Designing an antibody Fv against a bacterial HPr domain-containing protein

An arginine on a helix of our target, a bacterial HPr domain-containing protein, sits where both chains of the starting antibody Fv can reach it, and each offers it an aspartate. All structures and outcomes here express a computational model's view of the interface, and none is a laboratory measurement.

Target sequence: MVEKEIWVENRLGLHARPAAQVAQLAQKFDGDIILEKDGARVNARDLLALLALDCPQGTRLVLRAIGPQAQEAAAAIFSLFARKFGEK

Starting design: VH: QVQLVQSGAEVKKPGASVKVSCRASGYPFDHDYDSWVRQAPGQGLEWMGWIWFVLGQTDYSQKLQGRVTMTTDTSTNTVYMELRTLQSDDTAVYYCARDAFDFLGDSIQAGINVWGQGTTVTVSS VL: DVVMTQSPLSLPVTLGQPASISCRSSQSLVSANGDILLNWFQQGPGQSPRRLIYKASDRDSGVPDRFSGSGSGTDFTLKISRVEAEDVGVYYCMQSYEYPDTFGGGTKVEIK

The two are predicted to dock like this:
Amino acid sequence: MVEKEIWVENRLGLHARPAAQVAQLAQKFDGDIILEKDGARVNARDLLALLALDCPQGTRLVLRAIGPQAQEAAAAIFSLFARKFGEK
Amino acid sequence: QVQLVQSGAEVKKPGASVKVSCRASGYPFDHDYDSWVRQAPGQGLEWMGWIWFVLGQTDYSQKLQGRVTMTTDTSTNTVYMELRTLQSDDTAVYYCARDAFDFLGDSIQAGINVWGQGTTVTVSS
Amino acid sequence: DVVMTQSPLSLPVTLGQPASISCRSSQSLVSANGDILLNWFQQGPGQSPRRLIYKASDRDSGVPDRFSGSGSGTDFTLKISRVEAEDVGVYYCMQSYEYPDTFGGGTKVEIK
Repeated sequence: MVEKEIWVENRLGLHARPAAQVAQLAQKFDGDIILEKDGARVNARDLLALLALDCPQGTRLVLRAIGPQAQEAAAAIFSLFARKFGEK
Repeated sequence: QVQLVQSGAEVKKPGASVKVSCRASGYPFDHDYDSWVRQAPGQGLEWMGWIWFVLGQTDYSQKLQGRVTMTTDTSTNTVYMELRTLQSDDTAVYYCARDAFDFLGDSIQAGINVWGQGTTVTVSS
Repeated sequence: DVVMTQSPLSLPVTLGQPASISCRSSQSLVSANGDILLNWFQQGPGQSPRRLIYKASDRDSGVPDRFSGSGSGTDFTLKISRVEAEDVGVYYCMQSYEYPDTFGGGTKVEIK
């Protein structure tokens, strides 16, 4: 299992476009990929659940990846957040 | 370690197009993006645009919007940059650059850290 | 877009003497986790750029310790403690805090 803190750093937060990017990227990996905000856990492949988390700029999340591709999946998702989803 | 190998030099006439390839070796990437940066003779670095390698999403500089297209071929770890309607002031060295992912403790290094060797494109009549 | 301003544009130096290059950003480059997303690149004559410094002060692999970066917020400095002949070239700062990545105008270091 890989566990990392990540932050939503883009100005518009985890709105539909970045949430879709997360879901699409997460679907490329086997295993469980979980994002947690304040104890609420969601499957990173679930676009509607991601949007329901309500993650404005500055939100801290915990990323958890479980399975044979956990390291690769965590690195990919973490990088997407760190690059602000290609937004400002 | 990632190495970026670009296609060879091109000589073009005004109005033509050029397509430069950039192949990554060592480390295929599900979280990197490729930026293209060009440098006219004696000038600084000009960012052209980027593409998320895995997702194929692009954004281009406003100056080049409409003339540039970037694509990927994930089966060969290759990015292509095509610049259309070439003019003499497009004469430059064109670099692909990738932000190779590296977990340094509890942070990800962000920014360009690997450059291709450059592709000289000369536009002359 | 974040504007990066370098000074000086040209920096003639004597071998073995220190050199200092300044870079200023139009906004803070500090991320939420505290990292400063400012990079320095060196481009030798006829060569592609290579990264020297990331996170404002961390040397990239294989970079000699005579190169050091400092600064925070909007003001950054690259220092070469003792300039060697191979240090000739153009140095660029670049921010990676906010899309798109943007470069300073460059500082040409040459031996006088």

Binder residues carry HC for the heavy chain or LC for the light, numbered sequentially along each chain. Unprefixed residues belong to the target. Our arginine is Arg83, near a helical surface that includes Ala75, Phe78 and Ser79. The site also takes in Trp7 on a strand and the charged loop residues Glu9, Arg11, Lys84 and Lys88. Each round mutates the incumbent, the best design so far.

Problem 1. HC Tyr33 rests against Arg83. What happens with HC Y33P?

Solution. The mutation is predicted to strengthen binding and is kept. Proline still meets Arg83, while HC Asp32 gains a hydrogen bond to Ser79 and HC Leu55 reaches Gln24, although contacts with Lys4 and Trp7 are lost elsewhere. Proline restricts the backbone, so it may settle the loop in a useful shape.

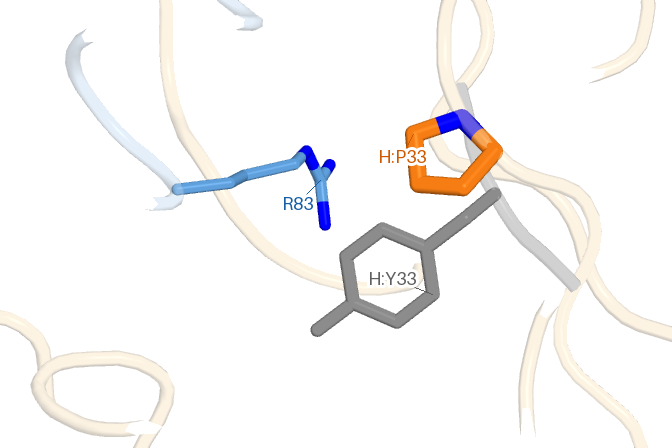
HC Y33P beside Arg83, with the old side chain gray, the new one orange and the target blue. Each close-up shows one of several predicted models, with close polar atoms joined by dashes; the text counts only contacts that most of the models share.

Problem 2. HC Gly111 only grazes Arg83. What does HC G111I do?

Solution. Predicted binding is about the same, and the incumbent stays. Isoleucine finds no lasting contact, so the added bulk apparently offers the target nothing.

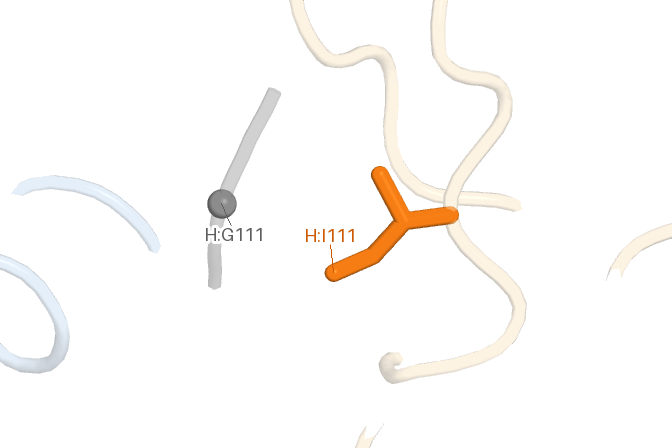
HC G111I, with the old binder laid onto the new pose and no target residue close enough to draw.

Problem 3. HC His31 touches Phe29, Ala75 and Ala76 and hydrogen-bonds to the Glu72 backbone. HC Phe101 has no stable partner, and LC Ala32 lies against Trp7 and Glu9. How do HC H31F, HC F101Y and LC A32F fare together?

Solution. They make a better predicted binder, and all are carried forward. HC Phe31 touches Ala76, and HC Tyr101 meets Ala75 and Phe78. LC Phe32 spreads across Trp7, Glu9, Gln57 and Gly58, retaining a backbone hydrogen bond to Glu9. Broader aromatic packing is a plausible reason, but this round isolates no single mutation.

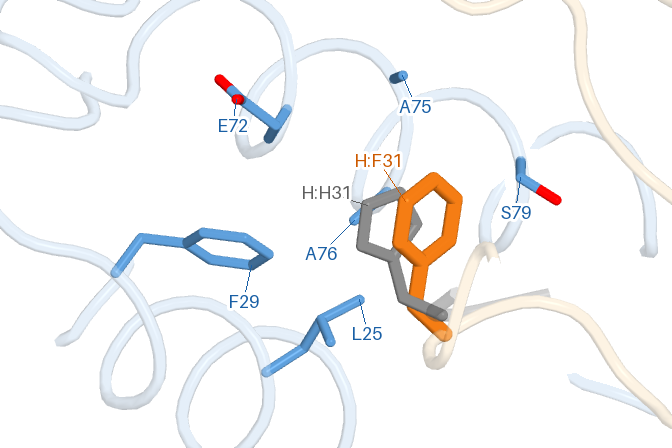
HC H31F with Phe29, Glu72, Ala75 and Ala76.

Problem 4. LC Asn33 touches Trp7 and bonds to Glu9 through its backbone. What follows from LC N33S?

Solution. The change is computed to be favorable and joins the incumbent. Serine stays against Trp7, without the Glu9 bond. The contacts do not explain the gain, though a smaller residue might fit more easily beside LC Phe32.

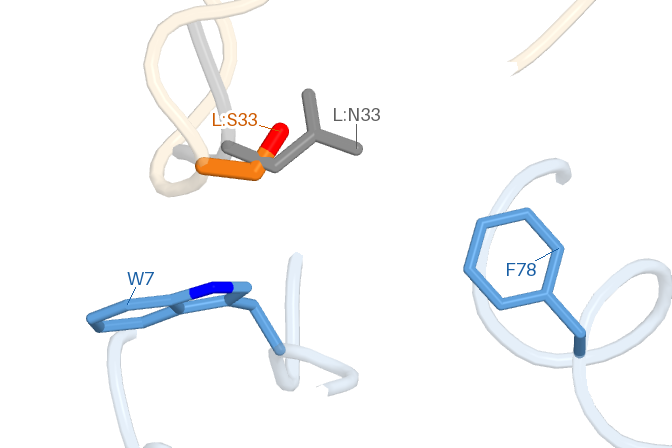
LC N33S with Trp7 and Phe78.

Problem 5. HC Tyr101 now lies along Phe78, Ser79 and Ala82, HC Leu104 brushes Gln71, and LC Phe32 covers the Trp7 patch. What of HC Y101K, HC L104R and LC F32R?

Solution. This variant is expected to be a far weaker binder and is dropped. HC Lys101 brings its positive charge close to Arg83, and HC Arg104 finds no regular partner. LC Arg32 touches Trp7 and forms a salt bridge with Glu9, but leaves Gln57 and Gly58. Charge repulsion and the loss of aromatic rings could both contribute.

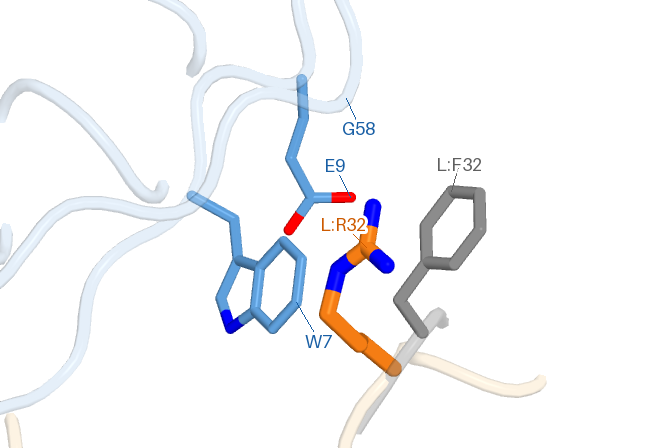
LC F32R with Trp7, Glu9 and Gly58, the old binder laid onto the new pose.

Problem 6. LC Phe32 contacts Trp7, Glu9, Gln57 and Gly58. What does LC F32R do alone?

Solution. It is predicted to weaken binding greatly, so phenylalanine stays. Arginine again touches Trp7 and pairs with Glu9, giving up the other contacts, and LC Ser33 slips off Trp7. A flexible, charged chain that is costly to strip of water seems a poor substitute for a flat, nonpolar ring here.

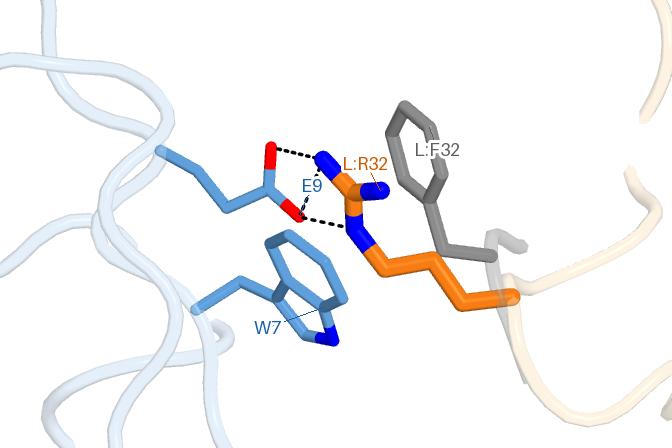
LC F32R with Trp7 and Glu9, the old binder overlaid on the new pose.

Problem 7. HC Phe31 touches Phe29 and Ala76. LC Tyr97 leans on Lys84 and bonds to it through the backbone, while the LC Tyr99 backbone bonds to Lys88. What comes of HC F31K, LC Y97V and LC Y99N?

Solution. The variant is about level by the score and is not adopted. HC Lys31 keeps Ala76, both backbone bonds survive, and LC Asn99 adds hydrogen bonds to the backbones of Arg83 and Glu87. Lost contacts with Phe29 and Lys84 may offset these gains, or these side chains may matter little.

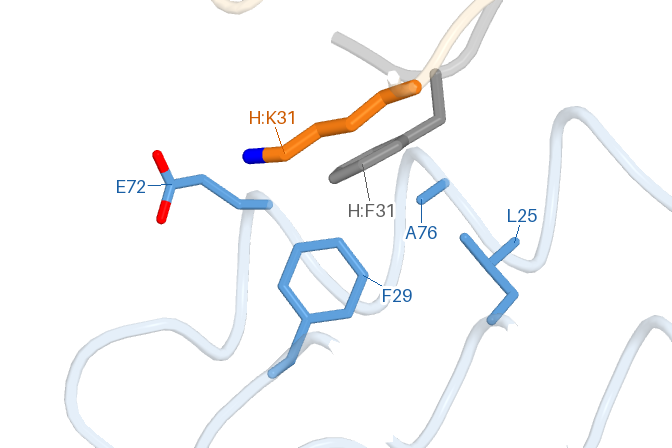
HC F31K with Leu25, Phe29, Glu72 and Ala76.

Problem 8. LC Tyr99 holds Lys88 by a backbone hydrogen bond. How does LC Y99Q compare?

Solution. It is computed to be neutral, and the incumbent stands. Glutamine makes the same bond, which presumably needs no particular side chain.

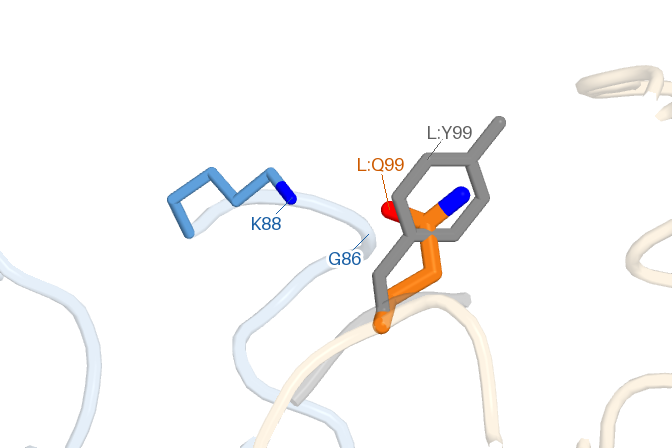
LC Y99Q with Gly86 and Lys88.

Problem 9. The backbone of LC Ser96 hydrogen-bonds to Arg83. What should we expect from LC S96F?

Solution. Predicted binding hardly moves, and serine remains. Phenylalanine only skims Arg83 and the bond disappears, suggesting that this bond is dispensable.

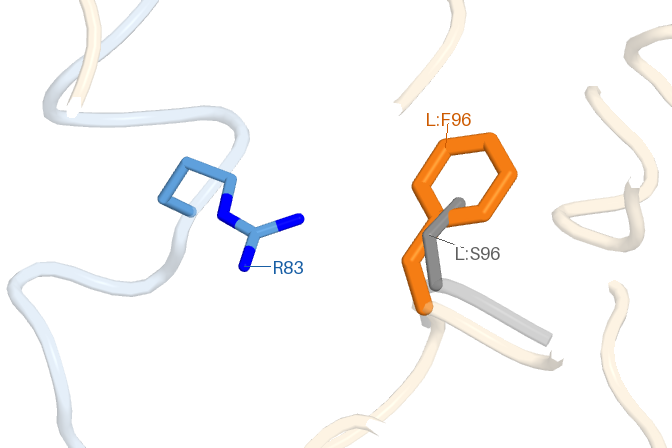
LC S96F with Arg83.

Problem 10. HC Phe29 makes glancing contact with Glu72. Does HC F29L alter the picture?

Solution. The variant is an equivalent predicted binder and is set aside. Leucine has no persistent contact, as seems natural at the rim of the interface.

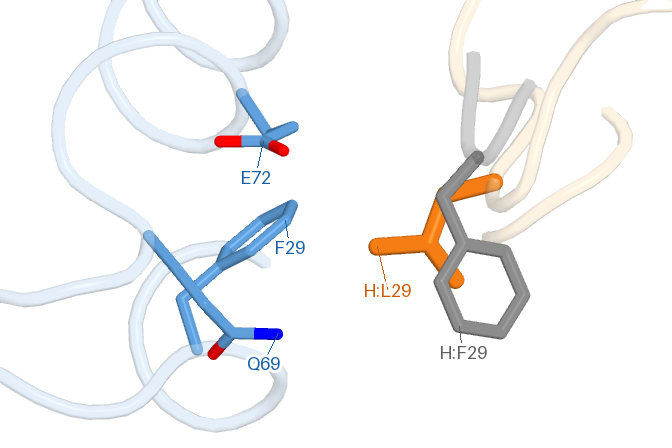
HC F29L with the target's Phe29, Gln69 and Glu72.

Problem 11. HC Asp99 forms a salt bridge with Arg83. What is the effect of HC D99P?

Solution. Binding is expected to stay much the same, and the incumbent is retained. Proline loses the bridge and makes no dependable contact of its own. LC Asp101 still pairs with Arg83 and may be enough to satisfy its charge.

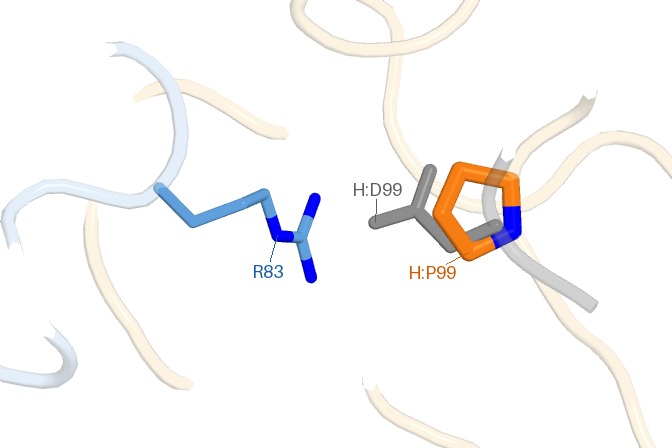
HC D99P with Arg83.

Problem 12. HC Tyr101 lies against Phe78, Ser79 and Ala82. What happens when HC Y101F removes its hydroxyl?

Solution. The two designs are comparable by the score, so tyrosine stays. Phenylalanine shifts to Ala75, and HC Ile108 picks up Ser79. Either ring appears to serve, which suggests that the hydroxyl was not the main source of the gain in round 3.

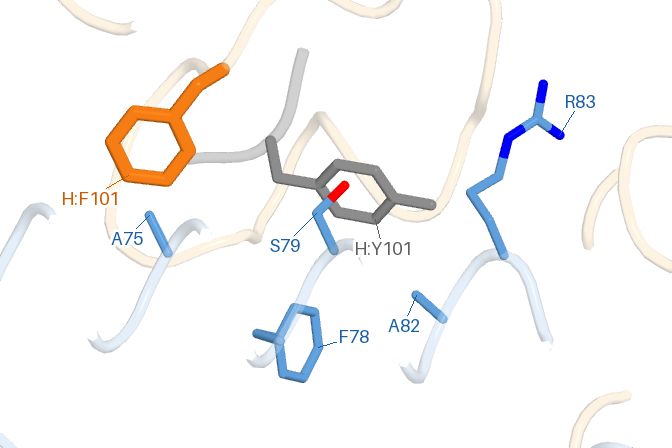
HC Y101F with Ala75, Phe78, Ser79, Ala82 and Arg83.

Problem 13. HC Phe31 touches Phe29 and Ala76, LC Phe32 covers the Trp7 patch, and LC Asp101 pairs with Arg83. Where do HC F31T, LC F32G and LC D101F lead?

Solution. The result is a much poorer predicted binder, which is discarded. HC Thr31 scarcely reaches Phe29, LC Gly32 keeps only the backbone bond to Glu9, and LC Phe101 has no firm contact. Losing the ring over Trp7 and losing the salt bridge are both likely costs, but we cannot separate them.

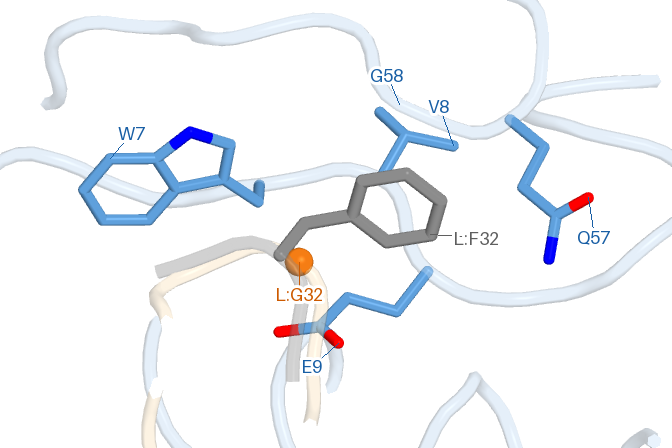
LC F32G with Trp7, Val8, Glu9, Gln57 and Gly58.

Problem 14. HC Phe31 sits against Phe29 and Ala76. How does HC F31S fare?

Solution. Little change in binding is predicted, and the mutation is not kept. Serine touches Ala75 and Ala76, while HC Gln109 gains Phe78 and Ala82. A ring seems optional here. Together with round 12, this points indirectly to LC A32F as the main contributor in round 3.

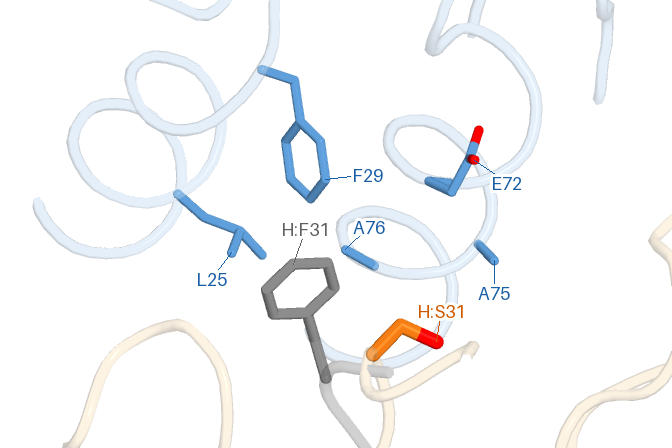
HC F31S with Phe29, Ala75 and Ala76.

Problem 15. LC Glu98 forms salt bridges with Arg11 and Lys84 and rests against Lys88. What does LC E98W bring?

Solution. It is computed to be unfavorable, so glutamate stays. Tryptophan merely brushes Lys84, and neighboring LC Tyr99 loses its bond to Lys88. This cluster of positive charges probably needs an acidic partner more than a large ring.

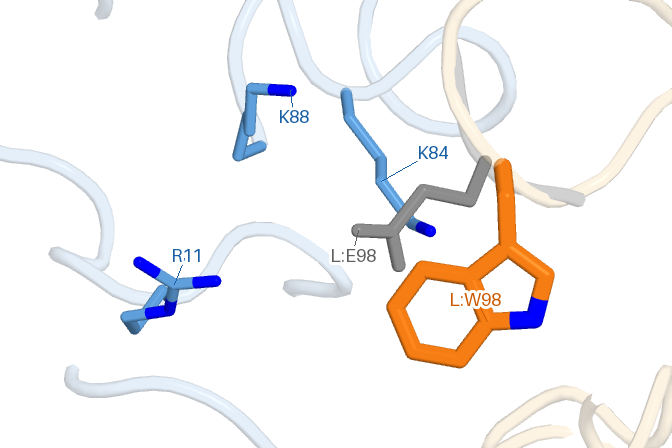
LC E98W with Arg11, Lys84 and Lys88.

Problem 16. HC Gly105 grazes Lys4, HC Ile108 touches Phe78, and the LC Tyr99 backbone bonds to Lys88. What results from HC G105Y, HC I108Y and LC Y99T?

Solution. The combination is superior by the score and becomes the incumbent. HC Tyr108 spans Phe78 and Ala82, HC Tyr105 has no consistent contact, and LC Thr99 keeps the backbone bond. Elsewhere, LC Ser33 gains a backbone bond to Glu9, while some contact with Lys84 is lost. Wider coverage of the helix may explain the gain, although none of these mutations is tested alone.

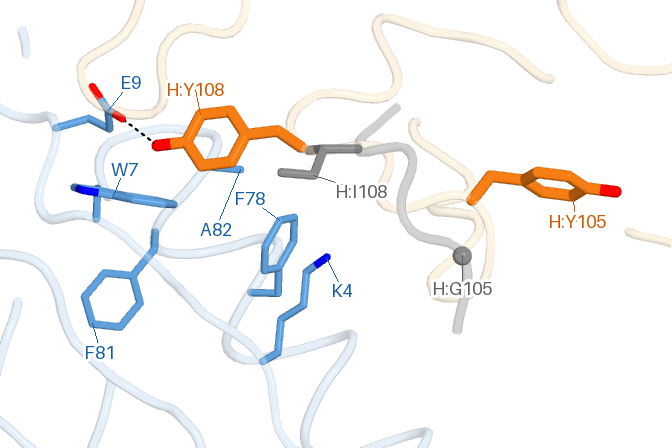
HC I108Y and HC G105Y with Lys4, Trp7, Phe78 and Ala82.

Problem 17. In this incumbent, LC Phe32 still contacts Trp7, Glu9, Gln57 and Gly58. How does LC F32R behave in the new setting?

Solution. It is far inferior by the score and is rejected. This time arginine keeps all of phenylalanine's partners and adds a salt bridge to Glu9, though HC Trp50 leaves Gly86 and LC Ser33 loses its Glu9 bond. The contacts alone do not explain so large a drop. The likely lesson is that touching the same residues does not reproduce the fit of an aromatic ring.

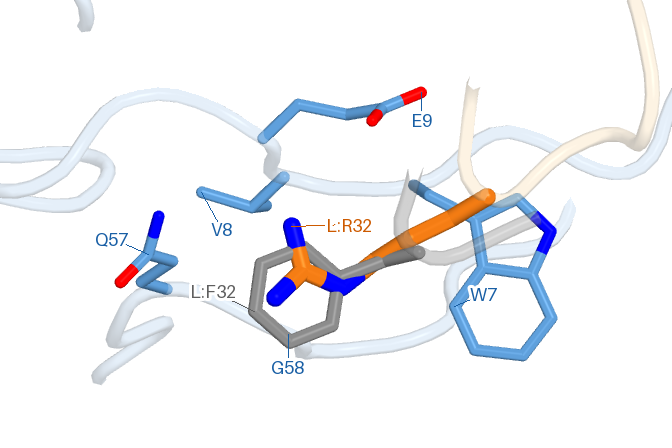
LC F32R with Trp7, Val8, Glu9, Gln57 and Gly58.

The best design overall comes from round 16. It carries HC H31F, Y33P, F101Y, G105Y and I108Y, with LC A32F, N33S and Y99T. It is expected to be a far stronger binder than the start, and its interface is modelled with confidence.

Final design: VH: QVQLVQSGAEVKKPGASVKVSCRASGYPFDFDPDSWVRQAPGQGLEWMGWIWFVLGQTDYSQKLQGRVTMTTDTSTNTVYMELRTLQSDDTAVYYCARDAYDFLYDSYQAGINVWGQGTTVTVSS VL: DVVMTQSPLSLPVTLGQPASISCRSSQSLVSFSGDILLNWFQQGPGQSPRRLIYKASDRDSGVPDRFSGSGSGTDFTLKISRVEAEDVGVYYCMQSYETPDTFGGGTKVEIK

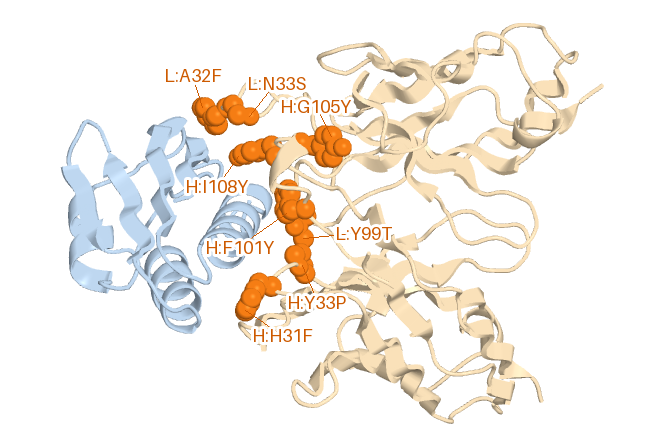
The final complex, with the target pale blue, the binder pale orange and the side chains that differ from the start as orange spheres.

What, then, does this target want from a binder? The predictions most clearly favor phenylalanine at LC 32, lying over Trp7, Glu9, Gln57 and Gly58, with serine preferred to asparagine at LC 33. They favor an acid at LC 98, facing Arg11 and the nearby lysines. Arg83 appears to want an acidic partner too: HC Asp99 can go while LC Asp101 remains, but the latter is never replaced on its own.

On the heavy chain, the predictions favor proline at HC 33, and the best design sets aromatic rings at HC 101 and HC 108 against the helix around Phe78. HC Trp52, HC Val54 and HC Leu55 add nonpolar contact around Leu80 and Leu25, though their importance is untested. HC 31 and LC 99 accept varied side chains, the latter probably because it bonds through its backbone.

The predictions argue against arginine at LC 32, even with a salt bridge on offer, and against trading the LC 98 acid for a bulky ring. Glycine at LC 32 and a positive charge beside Arg83 also look best avoided, although that evidence comes only from combined mutations.